Tuning an antibody against a Hyphomicrobium DUF3572 protein

The target is a DUF3572 domain-containing protein from an unclassified Hyphomicrobium, possibly just one domain of it: MQSDRAESIGVSALLFLAGETDRLVRFLTLTGLGPAELRAESRSPRILAAVLEHLLQDESLLLVFCASDSVPPEDIAPARRLLAEIAGEIDDPEFSA

The starting antibody Fv has heavy (H:) and light (L:) chains, each numbered sequentially, while target residues take no prefix: VH: QVQLVQSGAEVKKPGASVKVSCKASGYTFTDSYIHWVRQAPGQGLEWMGWIDAEEGTTNYTQMFQGRVTMTRDTSISTAYMEVSRLRSDDTAVYYCARDDEGNLFPLILDVWGKGTTVTVSS VL: QSALTQPPSASGSPGQSVTISCTGTSSYVGIYNFVSWYQQHPGKAPKLMIYEVSKRPSGVPDRFSGSKSGNTASLTVSGLQAEDEADYYCSSVEDLSNLVFGGGTKLTVL

Co-folded model of the target and the binder:
Amino acid sequence: MQSDRAESIGVSALLFLAGETDRLVRFLTLTGLGPAELRAESRSPRILAAVLEHLLQDESLLLVFCASDSVPPEDIAPARRLLAEIAGEIDDPEFSA
Amino acid sequence: QVQLVQSGAEVKKPGASVKVSCKASGYTFTDSYIHWVRQAPGQGLEWMGWIDAEEGTTNYTQMFQGRVTMTRDTSISTAYMEVSRLRSDDTAVYYCARDDEGNLFPLILDVWGKGTTVTVSS
Amino acid sequence: QSALTQPPSASGSPGQSVTISCTGTSSYVGIYNFVSWYQQHPGKAPKLMIYEVSKRPSGVPDRFSGSKSGNTASLTVSGLQAEDEADYYCSSVEDLSNLVFGGGTKLTVL
Repeated sequence: MQSDRAESIGVSALLFLAGETDRLVRFLTLTGLGPAELRAESRSPRILAAVLEHLLQDESLLLVFCASDSVPPEDIAPARRLLAEIAGEIDDPEFSA
Repeated sequence: QVQLVQSGAEVKKPGASVKVSCKASGYTFTDSYIHWVRQAPGQGLEWMGWIDAEEGTTNYTQMFQGRVTMTRDTSISTAYMEVSRLRSDDTAVYYCARDDEGNLFPLILDVWGKGTTVTVSS
Repeated sequence: QSALTQPPSASGSPGQSVTISCTGTSSYVGIYNFVSWYQQHPGKAPKLMIYEVSKRPSGVPDRFSGSKSGNTASLTVSGLQAEDEADYYCSSVEDLSNLVFGGGTKLTVL
């Protein structure tokens, strides 16, 4: 899976969660993230990986997202894994130096 | 009364810079994002970006990256927008607008300044 | 380029209803609740008329209503009045950080 597709899936999933009050509140509560953080870092690999992990832990919500945004359910776990890998590369100063 | 009061009209030459101010009153300035939107004569609205009034963090559209600087001074509840290396096609009315952080849904511009006309001519 | 598409113009007679459409190039408009509508009279700043697809700010008459269906949001102005003659812009998001405007619709009251 390419990084631009993983980012696209992640952004769509974040908009899916943020588009409904109950979905967004539950996501923020479970992750401890704040609304300001989502606005500032809406394309951050760390934030997008957290979104996809949230969906992977709730199968019924995952399937609603995949149907509404025309994403194959089998693409979600690879997308999350790639975004988490990219986030780990960004957070490791030795790797960046 | 919630309002945004902008600085007066500016006339500039190509290559110059312009800095527009936007003073907020009637609400807690740091509970908002201030967006900047421009409108060239006879054209539609063009979103430029925002500044978080509390944190000072910014987000600019790609078109303005490297030419726009948004700042604020929380002690006087004022946001600023500066465009450098002005061109004739930067001639427009520049609006500031409030995005109230208390709203769960983002990017809703509920209060607007009256606009600042910037004319760039040689 | 991904943009919100609006008709360039619309018209109606006093007392009639007019609907202005806003269609996205993606499914975001039809799936999510990020659509707002702004009214702009000549020489004036835009004014928020509708947010979250269908909600009205205080002071906006209930003859302004918003809806969505599929990938299209709509602003309906009922009981059309002369002062409704203005430009109307829809907005949505590209992500939670980035706002996008439609091209605008000039509403003429005949």

Nothing here rests on measurement; every structure and every effect on binding is a prediction.

What happens when H:F105A, L:D95Q and L:L96Y enter the starting design together? Predicted binding is much weaker. In the parent, H:F105 of CDR-H3 rests on the target's G19, while in CDR-L3, L:D95 forms a salt bridge with R43 and L:L96 nestles against L14, L15, A18 and L38. Glutamine lacks the charge for that bridge, but the mutant cannot be placed reliably on the target, and no single mutation can be blamed.

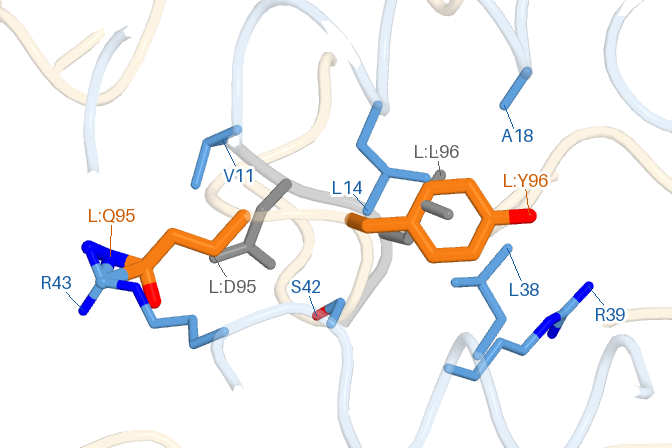
L:L96Y and L:D95Q near L14, A18, L38 and R43, with old side chains in gray, new ones in orange and target residues in blue. In every panel, a dashed line is a polar contact in that particular model; the text follows the consensus of the predictions, so the two can differ.

How does the pair H:F105D and L:S97Y fare? It also weakens predicted binding greatly, leaving no dependable pose. The parent's L:S97, in CDR-L3, hydrogen bonds to S42 and the backbone of R39. A tyrosine may be too large for that role, or a charge may be unwelcome where H:F105 meets G19.

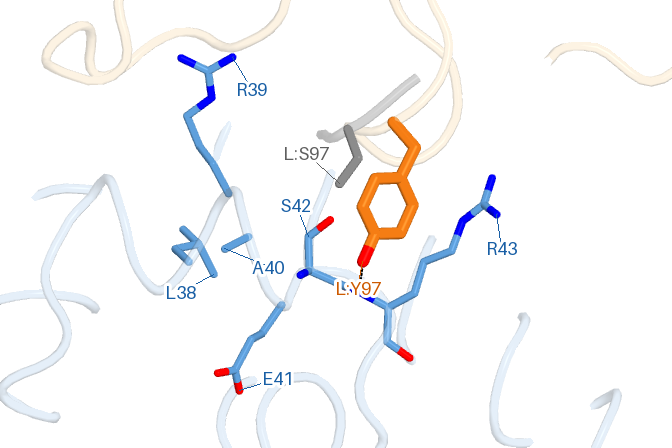
L:S97Y beside the target's R39, A40 and S42.

What does L:Y28D do in CDR-L1? Predicted binding is weaker. The tyrosine hydrogen bonds to S12 on a target helix, whereas aspartate makes no lasting contact, probably because it is too short. H:W50 gains a contact with R39, which evidently does not make up the difference.

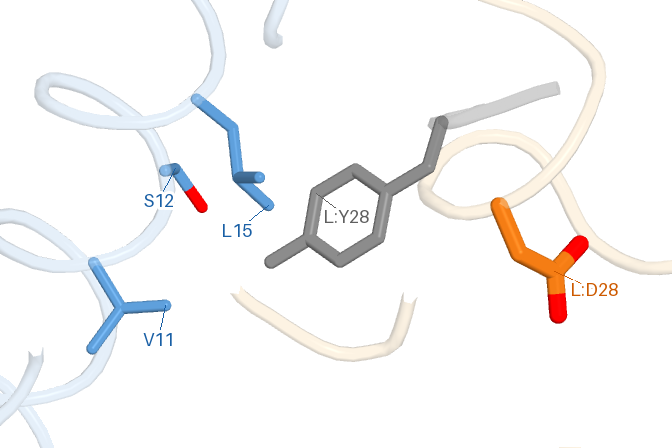
L:Y28D with the target's V11, S12 and L15.

What about L:Y28V, L:Y32V and L:F34W, all in CDR-L1? The mutant's predicted binding is much weaker. The valines cannot make the tyrosines' hydrogen bonds to S12 and D69, although L:V32 still touches L15. The tryptophan keeps the phenylalanine's contacts with A18 and G19 but loses L15, and H:F105 leaves G19. These losses plausibly add up, though their shares are unknown.

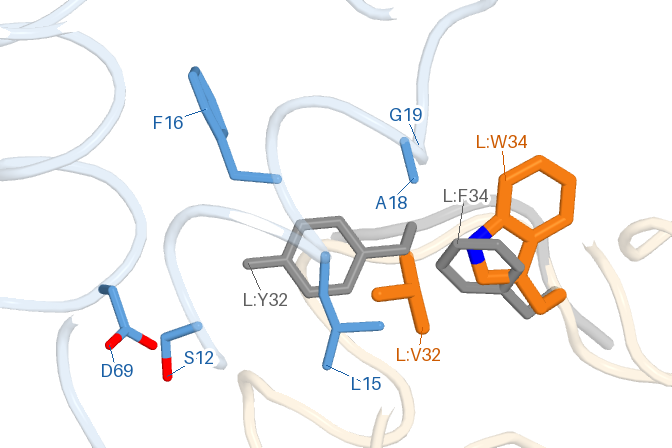
L:F34W and L:Y32V near the target's L15, A18, G19 and D69.

Where do H:L104W, L:V93S and L:D95Y lead? They give far weaker predicted binding and an uncertain pose. In the parent, H:L104 of CDR-H3 lies against T21 and L24, and L:V93 of CDR-L3 only grazes L15. Tryptophan might crowd the leucine's site, and tyrosine removes the charge that pairs with R43, but these possibilities cannot be separated.

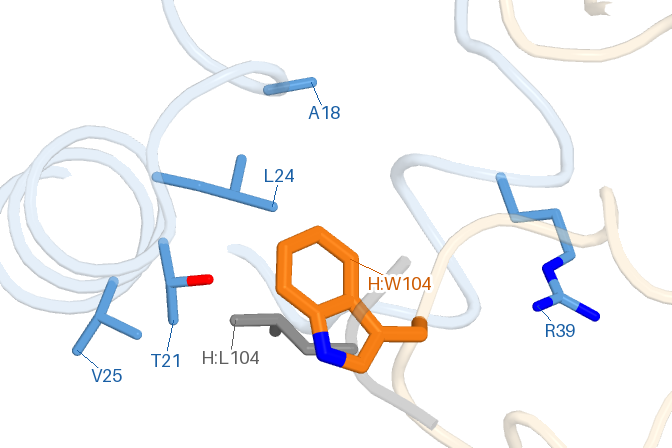
H:L104W beside the target's T21, L24 and V25.

What is the effect of H:F105T alone? Predicted binding is stronger, and this mutant becomes the parent. The phenylalanine's contact with G19 goes, and the small, polar threonine merely brushes R39. The contacts do not explain the gain, but they suggest the ring is dispensable. The earlier alanine and aspartate here may therefore have been let down by their companions.

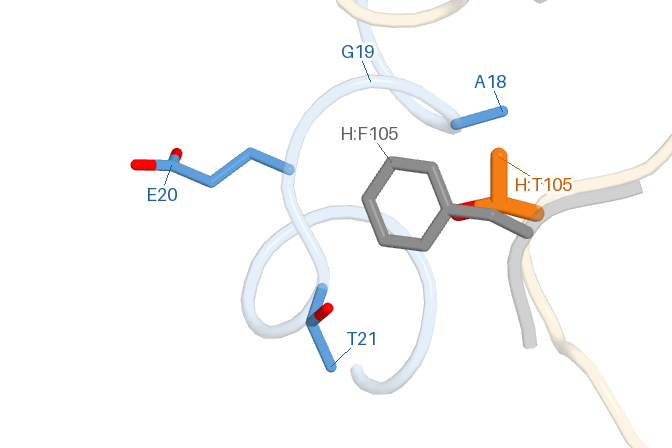
H:F105T near the target's A18, G19, E20 and T21.

How does the new parent respond to H:Y33L in CDR-H1? Predicted binding is about the same, so the tyrosine stays. Its ring lies against R39, which leucine hardly reaches. Elsewhere, L:Y28 gains V11 and L:I31 gains L15, while L:Y32 and L:V93 lose L15 and L:N33 loses its hydrogen bond to the G19 backbone. The gains and losses may roughly cancel.

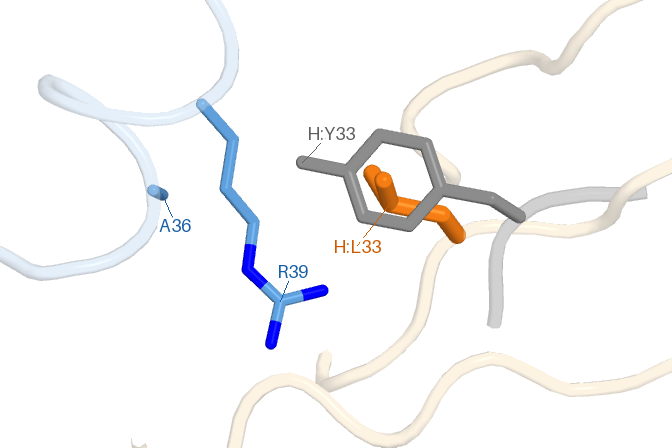
H:Y33L with the target's A36 and R39.

What follows from L:D95N with L:L96I? Predicted binding becomes much weaker, and no trustworthy pose emerges. Both mutations look mild, yet asparagine removes the charge facing R43, and isoleucine branches closer to the backbone, which could spoil the fit against L14, L15, A18 and L38. Either could be responsible.

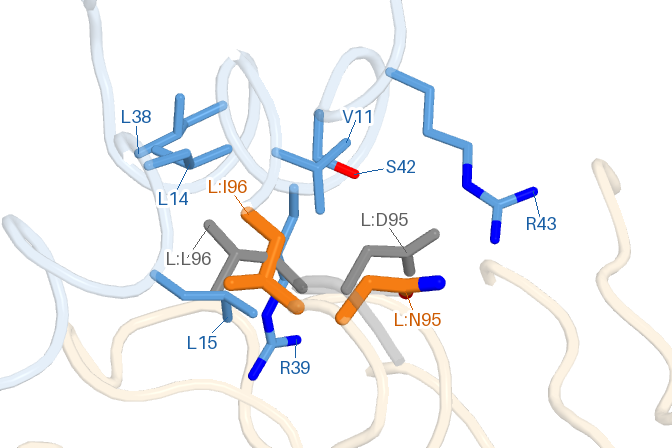
L:L96I and L:D95N near the target's L14, L15, L38 and R43.

What do H:E55D in CDR-H2 and L:L99M in CDR-L3 bring? Together they make predicted binding stronger, and both are carried forward. Neither position holds a steady contact with the target, before or after. L:Y28 picks up V11 and L:N33 stops resting on G19, so a subtle shift of the loops is possible, but the contacts offer no clear explanation.

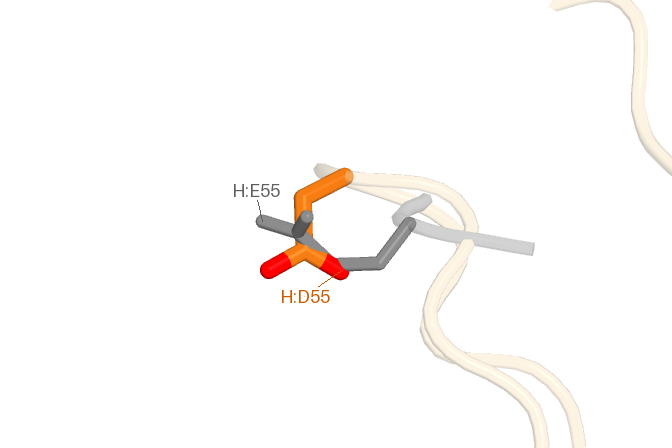
H:E55D, with no target residue close enough to be drawn.

What if H:Y33D puts a negative charge beside the target's R39? The result is weaker predicted binding, even though the aspartate forms a salt bridge with that arginine in place of the ring's packing. R39 already pairs with H:D99, so a second acid may add too little to repay the cost of shedding water. Since leucine is tolerated here, the charge seems a likelier problem than the missing ring.

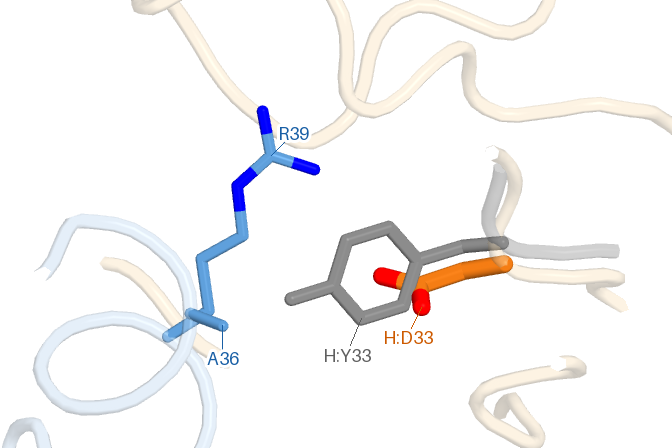
H:Y33D next to the target's A36 and R39.

What does H:D99E do in CDR-H3? Predicted binding is weaker, although the salt bridge with R39 survives. H:W50 gains R39 and L:L96 gains S42, but L:Y28 loses V11 and L15, and L:S97 loses its hydrogen bond to S42. The extra methylene may hold the same charge pair at a spacing that suits the rest of the interface less well.

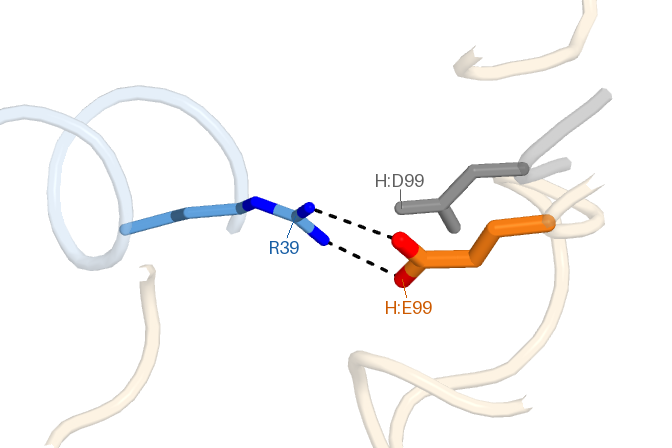
H:D99E and the target's R39.

How does L:L96G play out? Predicted binding is much weaker, with no reliable placement on the target. Glycine has no side chain to cover the nonpolar patch of L14, L15, A18 and L38, and it may also loosen CDR-L3. Because this mutation comes alone, it points directly to the importance of the position.

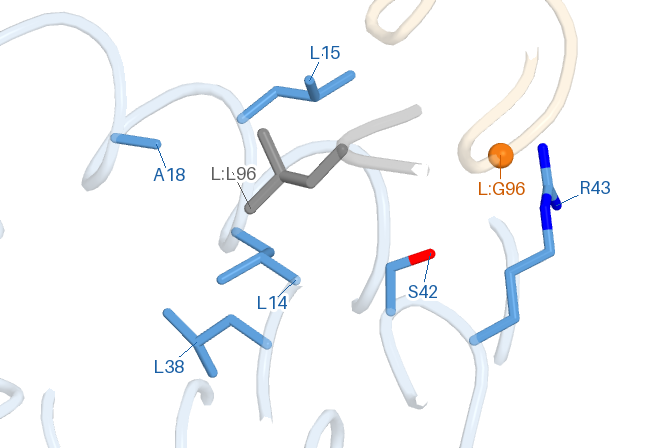
L:L96G, with the mutant laid onto the parent's pose, near the target's L14, L15, A18 and L38.

What happens when L:Y28D is joined by L:S97A? The pair leaves predicted binding much weaker. In this parent L:Y28 covers S8, V11 and L15, and aspartate keeps none of those contacts. Alanine, lacking a hydroxyl, only skims R39 and S42, and both hydrogen bonds vanish. L:I31 gains D69, and L:Y32 gains F16 and a hydrogen bond to the S12 backbone, without rescuing the mutant. The drop exceeds that of L:Y28D alone, which suggests the serine matters, although the parents differ.

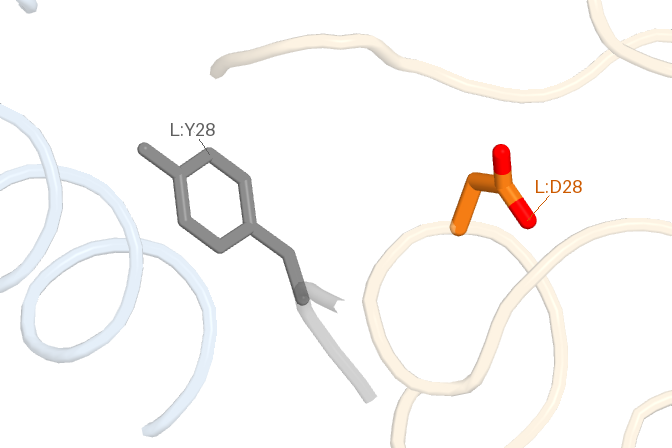
L:Y28D, with the parent laid onto the mutant's pose and no target residue near enough to be drawn.

And H:T105P with L:S97R? Here too, predicted binding is far weaker. Proline trades the threonine's light touch on R39 for equally light ones on A18 and T21, and may stiffen CDR-H3. Arginine loses the serine's hydrogen bonds and only grazes R39, A40 and S42, bringing a positive charge near a target arginine. Some contacts appear elsewhere, including H:E101 with A36, but H:L104 swaps P35 for L24 and L:Y28 loses V11 and L15. Either mutation could drive the decline.

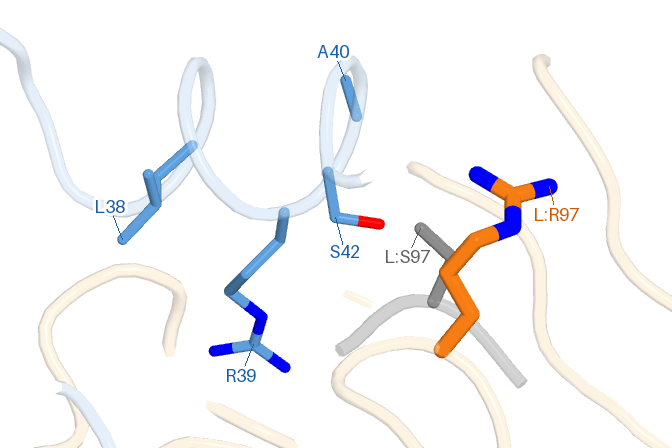
L:S97R near the target's L38, R39, A40 and S42.

What comes of H:L107M, L:V29K and L:L96Y? Predicted binding is stronger, and all three are kept. In CDR-H3, methionine brushes R39 just as leucine does. In CDR-L1, where valine scarcely reaches S68 and D69, lysine lies against D69 and makes a backbone hydrogen bond with it; no salt bridge is seen. L:Y96 keeps the leucine's contacts with L14, A18 and L38, exchanging L15 for R39. Meanwhile H:W50 gains R39, H:L104 gains L24 and L:Y28 gains S12. No one mutation can take the credit, but tyrosine can clearly fit at L:96, which casts suspicion on L:D95Q in the first mutant.

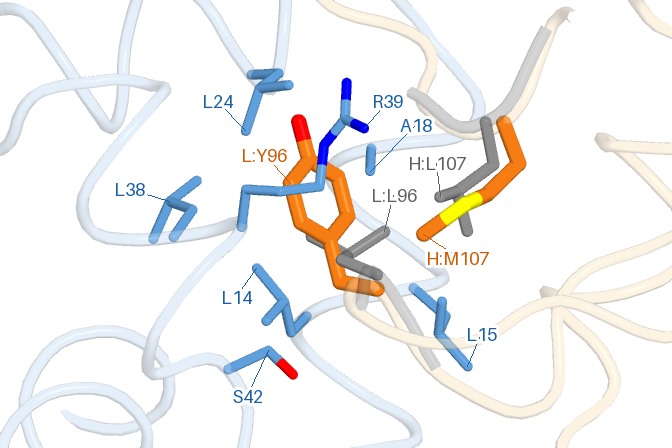
L:L96Y and H:L107M near the target's L14, A18, L38 and R39.

This mutant is the best design overall, with a confidently modelled interface and much stronger predicted binding than the start. It carries H:E55D, H:F105T, H:L107M, L:V29K, L:L96Y and L:L99M: VH: QVQLVQSGAEVKKPGASVKVSCKASGYTFTDSYIHWVRQAPGQGLEWMGWIDAEDGTTNYTQMFQGRVTMTRDTSISTAYMEVSRLRSDDTAVYYCARDDEGNLTPMILDVWGKGTTVTVSS VL: QSALTQPPSASGSPGQSVTISCTGTSSYKGIYNFVSWYQQHPGKAPKLMIYEVSKRPSGVPDRFSGSKSGNTASLTVSGLQAEDEADYYCSSVEDYSNMVFGGGTKLTVL

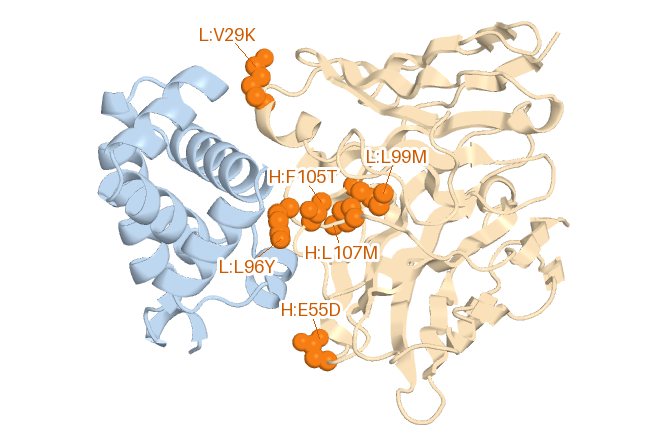
The final complex, with the target in pale blue, the binder in pale orange and side chains that differ from the start as orange spheres.

So what does this target want? The predictions favor a large side chain at L:96, leucine or tyrosine, over the patch around L14, A18 and L38. They favor tyrosine at L:28 along the helix face from S8 to L15, with L:F34 nearby on L15 and A18, and H:L104 against L24 and P35. R39 is best served by aspartate at H:99 amid the uncharged rings of H:Y33, H:W50 and H:P106. Aspartate at L:95 for R43 and serine at L:97 for S42 and the R39 backbone also look worth keeping: every mutant that alters either has much weaker predicted binding, though none alters them alone. Threonine is preferred to phenylalanine at H:105, and the best design places lysine at L:29 against D69.

The predictions argue against glycine at L:96, aspartate at L:28 or H:33, and glutamate at H:99. Around R39, neither adding a salt bridge nor merely preserving one is enough; the fit of the surrounding loops appears to matter as well.